Antibody Fv mutations against polyhydroxyalkanoic acid synthase

The Fv covered a largely helical, methionine-rich surface of polyhydroxyalkanoic acid synthase from Burkholderiales, with charged side chains alongside the nonpolar ones.

Target sequence (possibly a single domain of the protein): MSDVKFSQAHTLGLEKARELAKQWAEDSAKKMGLECKHTEGADQDTITFERMGVNGLMTVTGTSFDLDVKLGMMMKAFKPMIESEIAKNLGRIIDKASGKA

Starting Fv: VH: DVQLQESGPSLVKPSQTLSLTCSVTGDSITSSAWSWIRKFPGNRLEYMGFVLFDGLTFYNPSLKSRISITRDTSKNQYYLDLNSVTTEDTATYYCANFLKYYWGQGTLVTVSA VL: DIVLTQSPATLSVTPGNSVSLSCRASQSVSKLLHWYQQKSHESPRLLIKYASTLESGIPSRFSGSGSGTDFTLSINSVETEDFGMYFCQQISIFLSTFGGGTKLEIK

Co-folded model of the target and the binder:
């Protein structure tokens, strides 16, 4: 089972949400040293990301971002901060795309 | 029984690099996360950055171009380098454990010509 | 950045009386907020972690409450050794920040 689950609804549609997810993944990869792979589909995209101690999957649809993260034992100690950071960073990106400052 | 102790120069000239060492006993720096924090005259605290158990670093964006945090796991020590200092970098510097909240005693570094 | 605003800046109290110190965050930090005491010439000492959990070895006259953006540190029956600076710290994002502090002094 995942250690971190996060879901954020949106009304952007898949193409816009895909672009935001790419941005989020690029920023997260730089910040956390993650390797990311983005797979585009007709109705949804997936982004996998990993490093030692972190394995995650983001599913992007026309109406939602869904994130599941599995943490190795030493990374679990940072779970509350990781959860909070994910929520704020994704929320900020969605707010920016909607025109809010 | 965890103890952190800062060491390094107490006086640094402007434009030089401030270099400090934190010596850790009673815990391994290959666990948890290890921080540098400074307190300015006037009691303002600034979080400078940390190094994780696996060597990944995070730096305060305001210091990003000037700061480096490194470690030597064989000595159980981690280090602060702050480049191109000015008198605004005069502060008491603390090393600290991020998750267990142990702080060193602090070392005052004065930046003065 | 998440800005933490502490009030009041200075609080004068007669020993034996109770006080409350405020920390307000510019955005929600959930319960990811800590309280420290720092006396002159000493390093910060953790009092309360995660908004309300008393650190081992800290007297029970200290307590913390709050969630989201508004947090309070309470000291029942202030003792003379309690005078000094008090800081809040948020750890909800990688860039941790501290409040500006409240000086607790004898009235």
């Amino acid at each position: 089972m995942s250690d971190v689950k996060f879901s954020q609804a949106h009304t952007l549609g898949l193409e816009k949400a895909r672009e935001l997810a790419k941005q989020w993944a690029e920023d997260s990869a730089k910040k956390m040293g993650l390797e990311c792979k983005h797979t585009e589909g007709a109705d949804q995209d997936t982004i996998t990301f990993e490093r030692m101690g972190v394995n995650g999957l983001m599913t992007v649809t026309g109406t939602s971002f869904d994130l599941d993260v599995k943490l190795g034992m030493m990374m679990k100690a940072f779970k509350p901060m990781i959860e909070s950071e994910i929520a704020k960073n994704l929320g900020r990106i969605i707010d920016k795309a909607s025109g809010k400052a | 029984d965890v103890q952190l102790q800062e060491s390094g120069p107490s006086l640094v000239k402007p434009s030089q690099t401030l270099s400090l060492t934190c010596s850790v006993t009673g815990d391994s720096i290959t666990s948890s996360a290890w921080s540098w924090i400074r307190k300015f005259p006037g009691n303002r605290l600034e979080y400078m950055g940390f190094v994780l158990f696996d060597g990944l670093t995070f730096y305060n964006p305001s210091l990003k171009s000037r700061i480096s945090i490194t470690r030597d796991t064989s000595k159980n020590q981690y280090y602060l380098d702050l480049n191109s200092v000015t008198t605004e970098d005069t502060a008491t510097y603390y090393c600290a454990n991020f998750l267990k909240y142990y702080w060193g005693q602090g070392t005052l570094v004065t930046v003065s010509a | 950045d998440i800005v933490l605003t502490q009030s009041p800046a200075t609080l004068s109290v007669t020993p034996g009386n109770s006080v409350s110190l405020s920390c307000r965050a510019s955005q929600s930090v959930s319960k990811l907020l800590h309280w420290y005491q720092q006396k002159s010439h000493e390093s910060p000492r953790l009092l309360i972690k995660y908004a309300s959990t008393l650190e081992s070895g800290i007297p029970s006259r200290f307590s913390g409450s709050g969630s989201g953006t508004d947090f309070t540190l309470s000291i029942n029956s202030v003792e003379t050794e309690d005078f000094g600076m008090y800081f809040c710290q948020q750890i909800s994002i990688f860039l941790s920040t501290f409040g500006g502090g409240t000086k607790l002094e004898i009235k």

All structures and outcomes here were computed, and none was measured in a lab. Numbering is sequential along each chain, with Fv residues marked heavy or light.

In the starting model, heavy A33, L52, F53 and L99 gathered around target F78, and heavy D54 formed a salt bridge with target R51. Heavy F98 and light F94 lay against target M81, while light S28 and S92 made backbone hydrogen bonds to target K88 and S84, respectively. Each mutant was built on the incumbent, the best design up to that point, and compared with it.

1. Given heavy A33I, the Fv was predicted to bind worse. The alanine had rested against target F78, and the mutant could not be placed with confidence. A branched side chain probably needed more room than this spot offered, and alanine stayed.

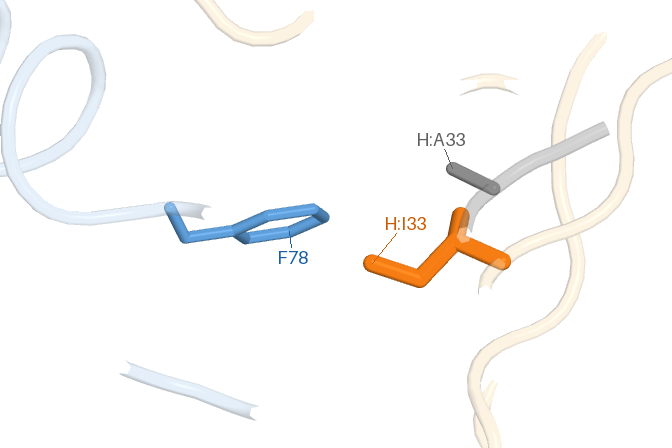
Heavy A33I beside target F78, with the old side chain gray, the new one orange and target residues blue. Each close-up shows one of several predicted models, with close polar atoms joined by dashes; the description keeps to bonds found in a majority of the models.

2. The prediction for heavy F53L placed it below the incumbent. The phenylalanine had covered target M74, M75 and F78, whereas leucine gave no reliable pose. Flat aromatic rings pair well with methionine, which may be why a smaller aliphatic group could not stand in.

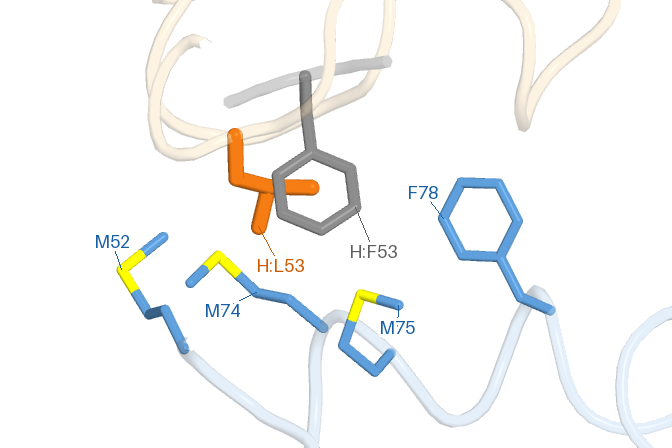
Heavy F53L with target M52, M74, M75 and F78.

3. For the light I91A mutant, predicted binding strength held about steady. Isoleucine and alanine both only grazed target M81, so there was apparently little to lose by trimming. The incumbent kept its isoleucine.

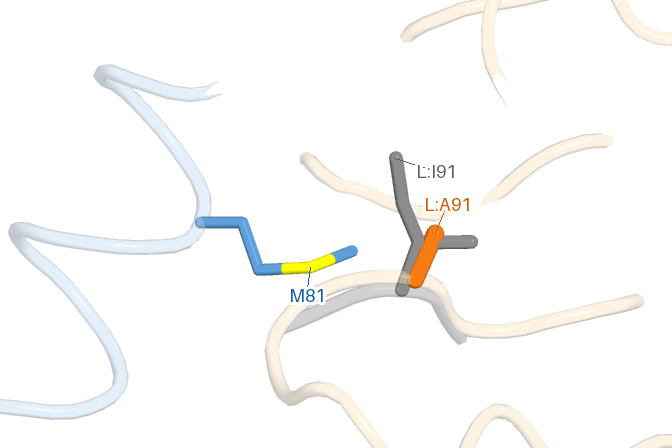
Light I91A beside target M81.

4. With light L32Y, the Fv was expected to bind much as before. Leucine had leaned on target P80, but the tyrosine mutant had no dependable pose, so the contacts could not explain the tie. Leucine was retained.

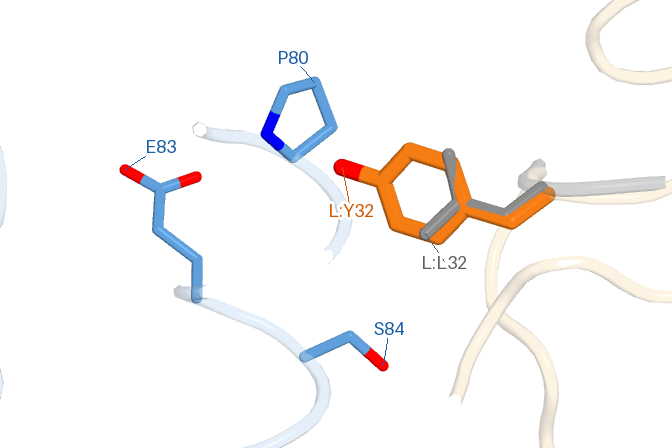
Light L32Y, overlaid on the earlier pose, with target P80, E83 and S84.

5. Modelling put light S92T above the incumbent, which it replaced. The backbone hydrogen bond to target S84 gave way to a faint touch on target M81. Light L32 and I91 settled against target M81, and light I93 moved from target E85 to M32. Light S28 lost its bond to target K88, and light F94 left target M81. The benefit may have come from this wider shift toward nonpolar packing.

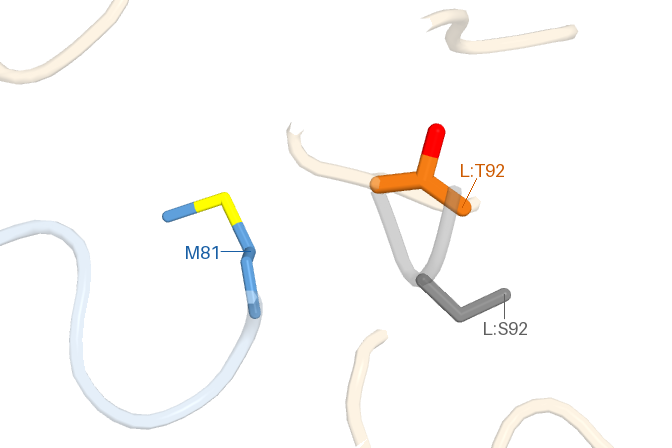
Light S92T beside target M81, with the old binder overlaid on the new pose.

6. For heavy D54R with heavy L99F, computed binding strength fell sharply. The aspartate had paired with target R51 and the leucine had met target A77 and F78, but the mutant had no trustworthy pose. Arginine facing arginine was a plausible cause, though crowding by the new ring could not be excluded. Neither mutation was kept.

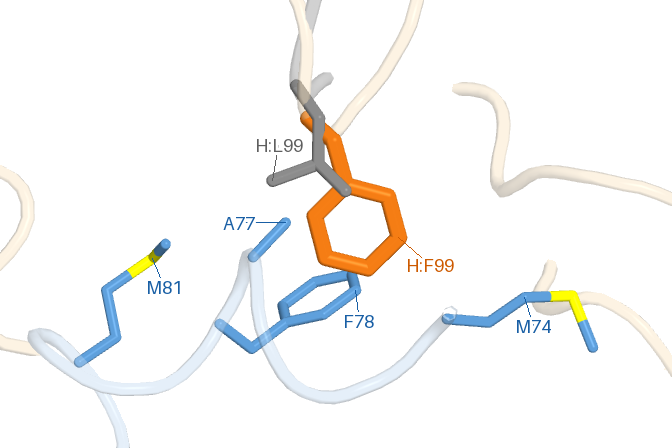
Heavy L99F, overlaid on the earlier pose, with target M74, A77, F78 and M81.

7. Given heavy I29V, heavy F50Y and light I93L, the Fv was predicted to bind better, and all three were carried forward. Light L93 kept the isoleucine's contacts with target M32 and F78 and also reached M81 and I82. Heavy Y50 brushed target F78, where phenylalanine had made no stable contact, and heavy position 29 remained uninvolved. Leucine's shape may have suited this nonpolar patch, but no mutation was tested alone.

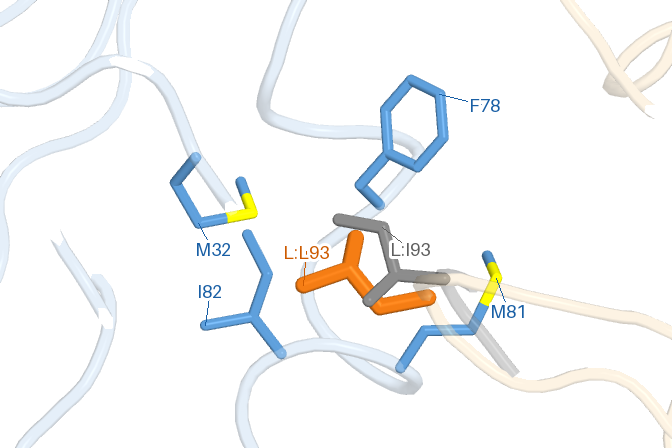
Light I93L with target M32, F78, M81 and I82.

8. The combination of heavy S32T, D54R and L56F was computed to lie far below the incumbent. Heavy S32 had made no lasting contact, heavy D54 had paired with target R51, and heavy L56 had rested on target M32. The mutant's placement was uncertain. A second poor result with heavy D54R cast suspicion on the charge reversal, again without isolating it.

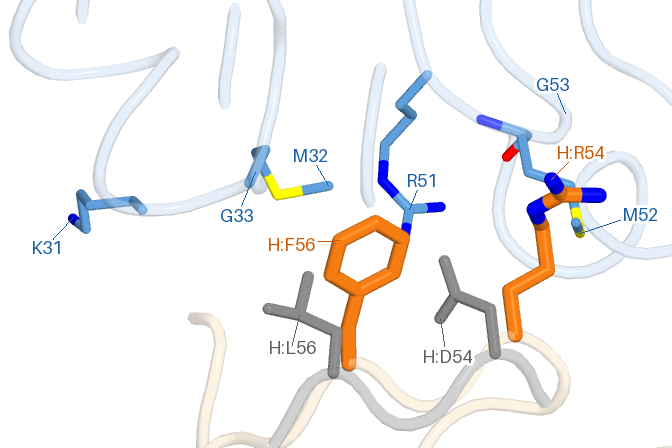
Heavy L56F and D54R, overlaid on the earlier pose, with target K31, M32, G33, R51, M52 and G53.

9. For heavy F98Y, predicted binding grew stronger, and the mutant became the incumbent. Phenylalanine had contacted target F78 and M81, while tyrosine kept only F78. No hydrogen bond to the target appeared for the new hydroxyl, so the contacts left this gain unexplained.

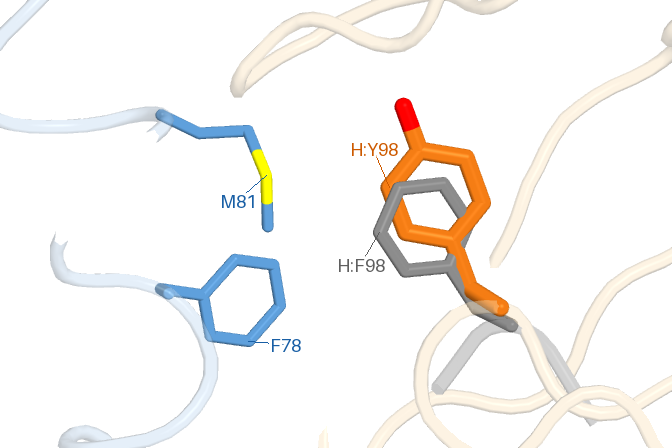
Heavy F98Y with target F78 and M81.

10. With light I91V, the Fv was expected to bind about as well, and the incumbent stood. Valine lay against target M81 as isoleucine had, suggesting that the extra carbon added little.

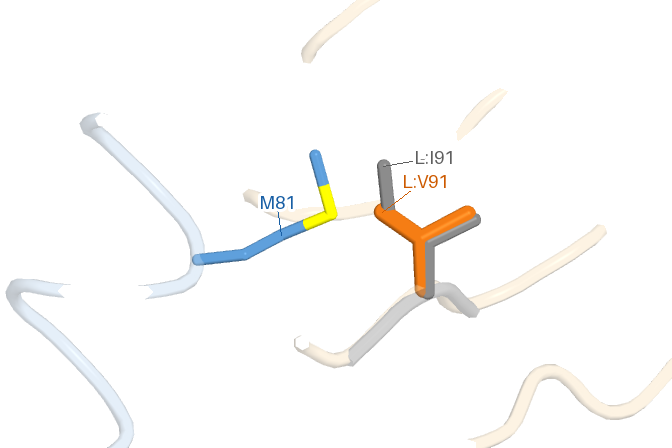
Light I91V beside target M81.

11. The prediction for light F94L put it far below the incumbent. The ring had spanned target K31, M32 and E85, but leucine reached only K31, and heavy Y50 came off target F78. A broad ring could probably cover both the methionine and the aliphatic stems of the charged residues in a way leucine could not.

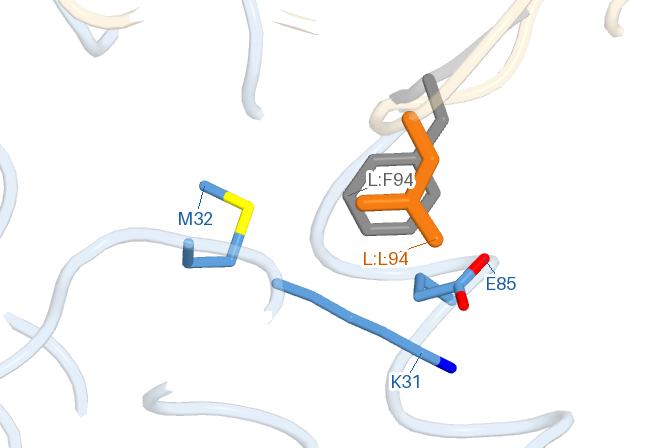
Light F94L with target K31, M32 and E85.

12. For heavy L52W, modelled binding weakened. Tryptophan preserved leucine's contacts with target M75 and F78 and added M32 and R51. However, heavy Y50 lost target F78, heavy F58 lost target M32, and light Y50 lost target P80. The bulky ring seemed to gain its reach at the expense of other residues, and leucine stayed.

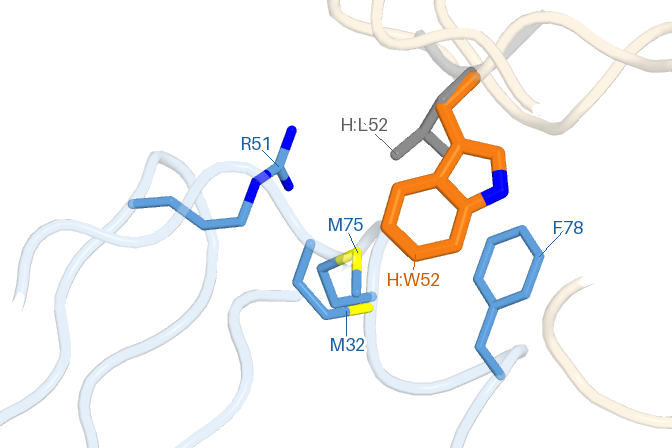
Heavy L52W with target M32, R51, M75 and F78.

13. Given heavy F53W, the Fv was predicted to bind far worse. Tryptophan held target M74 and M75 but exchanged M52 for F78, and heavy F58 parted from target M32. Since leucine had also fared poorly, the site appeared to need phenylalanine's particular size and shape.

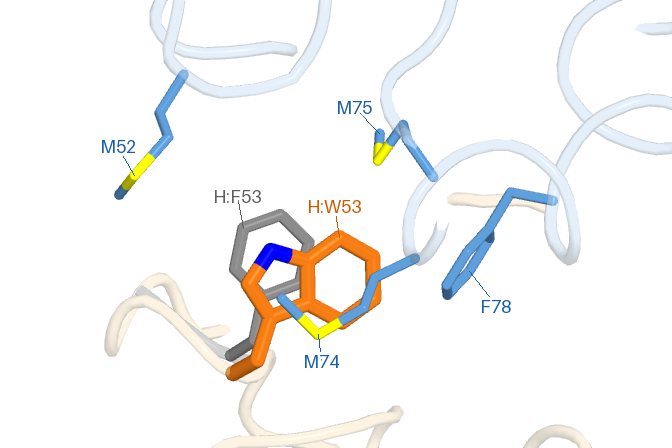
Heavy F53W with target M52, M74, M75 and F78.

14. Modelling placed the mutant with heavy T30V, heavy Y50M and light F94H far below the incumbent. Heavy position 30 still just skimmed target M74, while heavy M50 gave up the tyrosine's contact with target F78. Light H94 only brushed target E85 and K88, where phenylalanine had covered K31, M32 and E85. Heavy F53, light I91 and light L93 also lost target M52, M81 and F78, respectively. Replacing either aromatic residue could have loosened the interface.

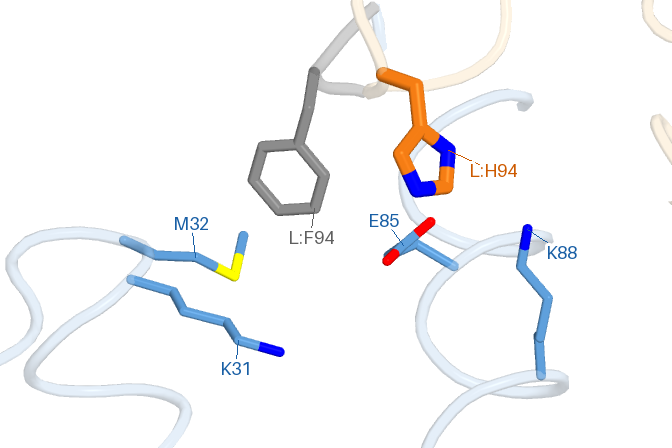
Light F94H with target K31, M32, E85 and K88.

15. For light T92L, predicted binding strength dropped steeply. Threonine had grazed target M81, whereas leucine pressed against target S84. Light F94 regained target M81, but light L32 and I91 lost it, and light Y50 left target P80. The larger side chain may have nudged the light chain out of position, and it was not kept.

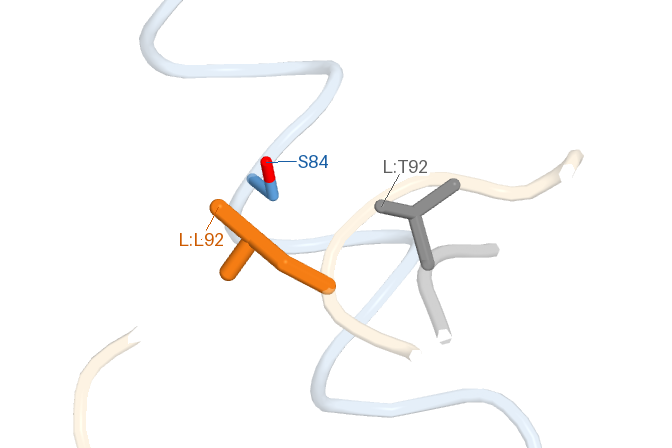
Light T92L beside target S84, with the old binder overlaid on the new pose.

16. With heavy S31G, L52M and L99H, the Fv was expected to bind far worse. The mutated positions kept their target partners: a slight touch on M74 for heavy 31, M75 and F78 for heavy 52, and A77 and F78 for heavy 99. Heavy F58 lost target M32, but the contacts otherwise explained little. Polar histidine on a nonpolar patch was one possible cause, and all three mutations were dropped.

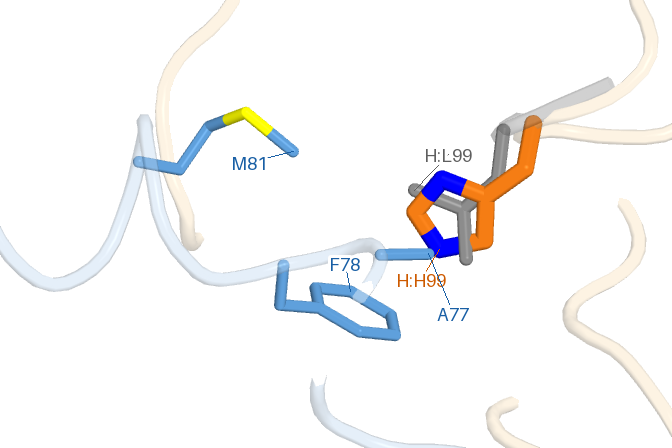
Heavy L99H with target A77, F78 and M81.

17. The prediction for light T92S with light L95H placed the pair above the incumbent, and both were kept. Serine grazed target M81 as threonine had, and neither residue at light 95 made a stable target contact, so the contacts did not account for the gain. This reversed the mutation from mutant 5, but with a new background and a partner mutation, it did not show that serine itself was preferable.

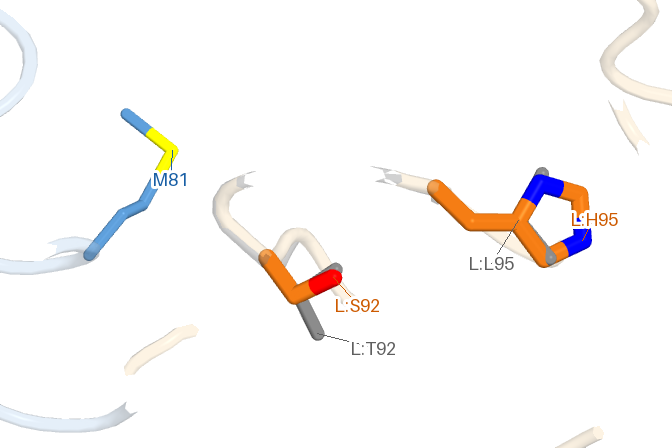
Light T92S and L95H with target M81.

Mutant 17 was the best design overall. It differed from the start by heavy I29V, F50Y and F98Y and light I93L and L95H. Its predicted binding was far better than that of the starting Fv, with moderate confidence in the modelled interface.

Final Fv: VH: DVQLQESGPSLVKPSQTLSLTCSVTGDSVTSSAWSWIRKFPGNRLEYMGYVLFDGLTFYNPSLKSRISITRDTSKNQYYLDLNSVTTEDTATYYCANYLKYYWGQGTLVTVSA VL: DIVLTQSPATLSVTPGNSVSLSCRASQSVSKLLHWYQQKSHESPRLLIKYASTLESGIPSRFSGSGSGTDFTLSINSVETEDFGMYFCQQISLFHSTFGGGTKLEIK

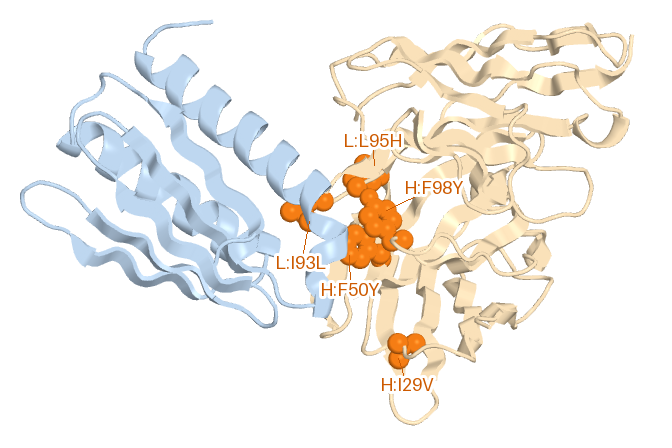
The final complex, with the target pale blue, the binder pale orange and side chains that differ from the start as orange spheres.

The predictions favored a closely fitted, mostly nonpolar surround for target F78: a small alanine at heavy 33, leucines at heavy 52 and 99 and light 93, and tyrosines at heavy 50 and 98. Of the new residues in that group, only heavy Y98 was tested alone. They also favored phenylalanine at heavy 53, against target M52, M74 and M75, and at light 94, across target K31, M32 and E85. An acidic residue at heavy 54 looked worth keeping opposite target R51, as did a small serine or threonine at light 92, while light 91 tolerated smaller nonpolar side chains beside target M81.

The changes to avoid, on these predictions, were extra bulk at heavy 33, 52 and 53 or light 92, and leucine in place of the phenylalanine at heavy 53 or light 94. Combined mutants also argued, less firmly, against a positive charge facing target R51 and against histidine at heavy 99 or light 94.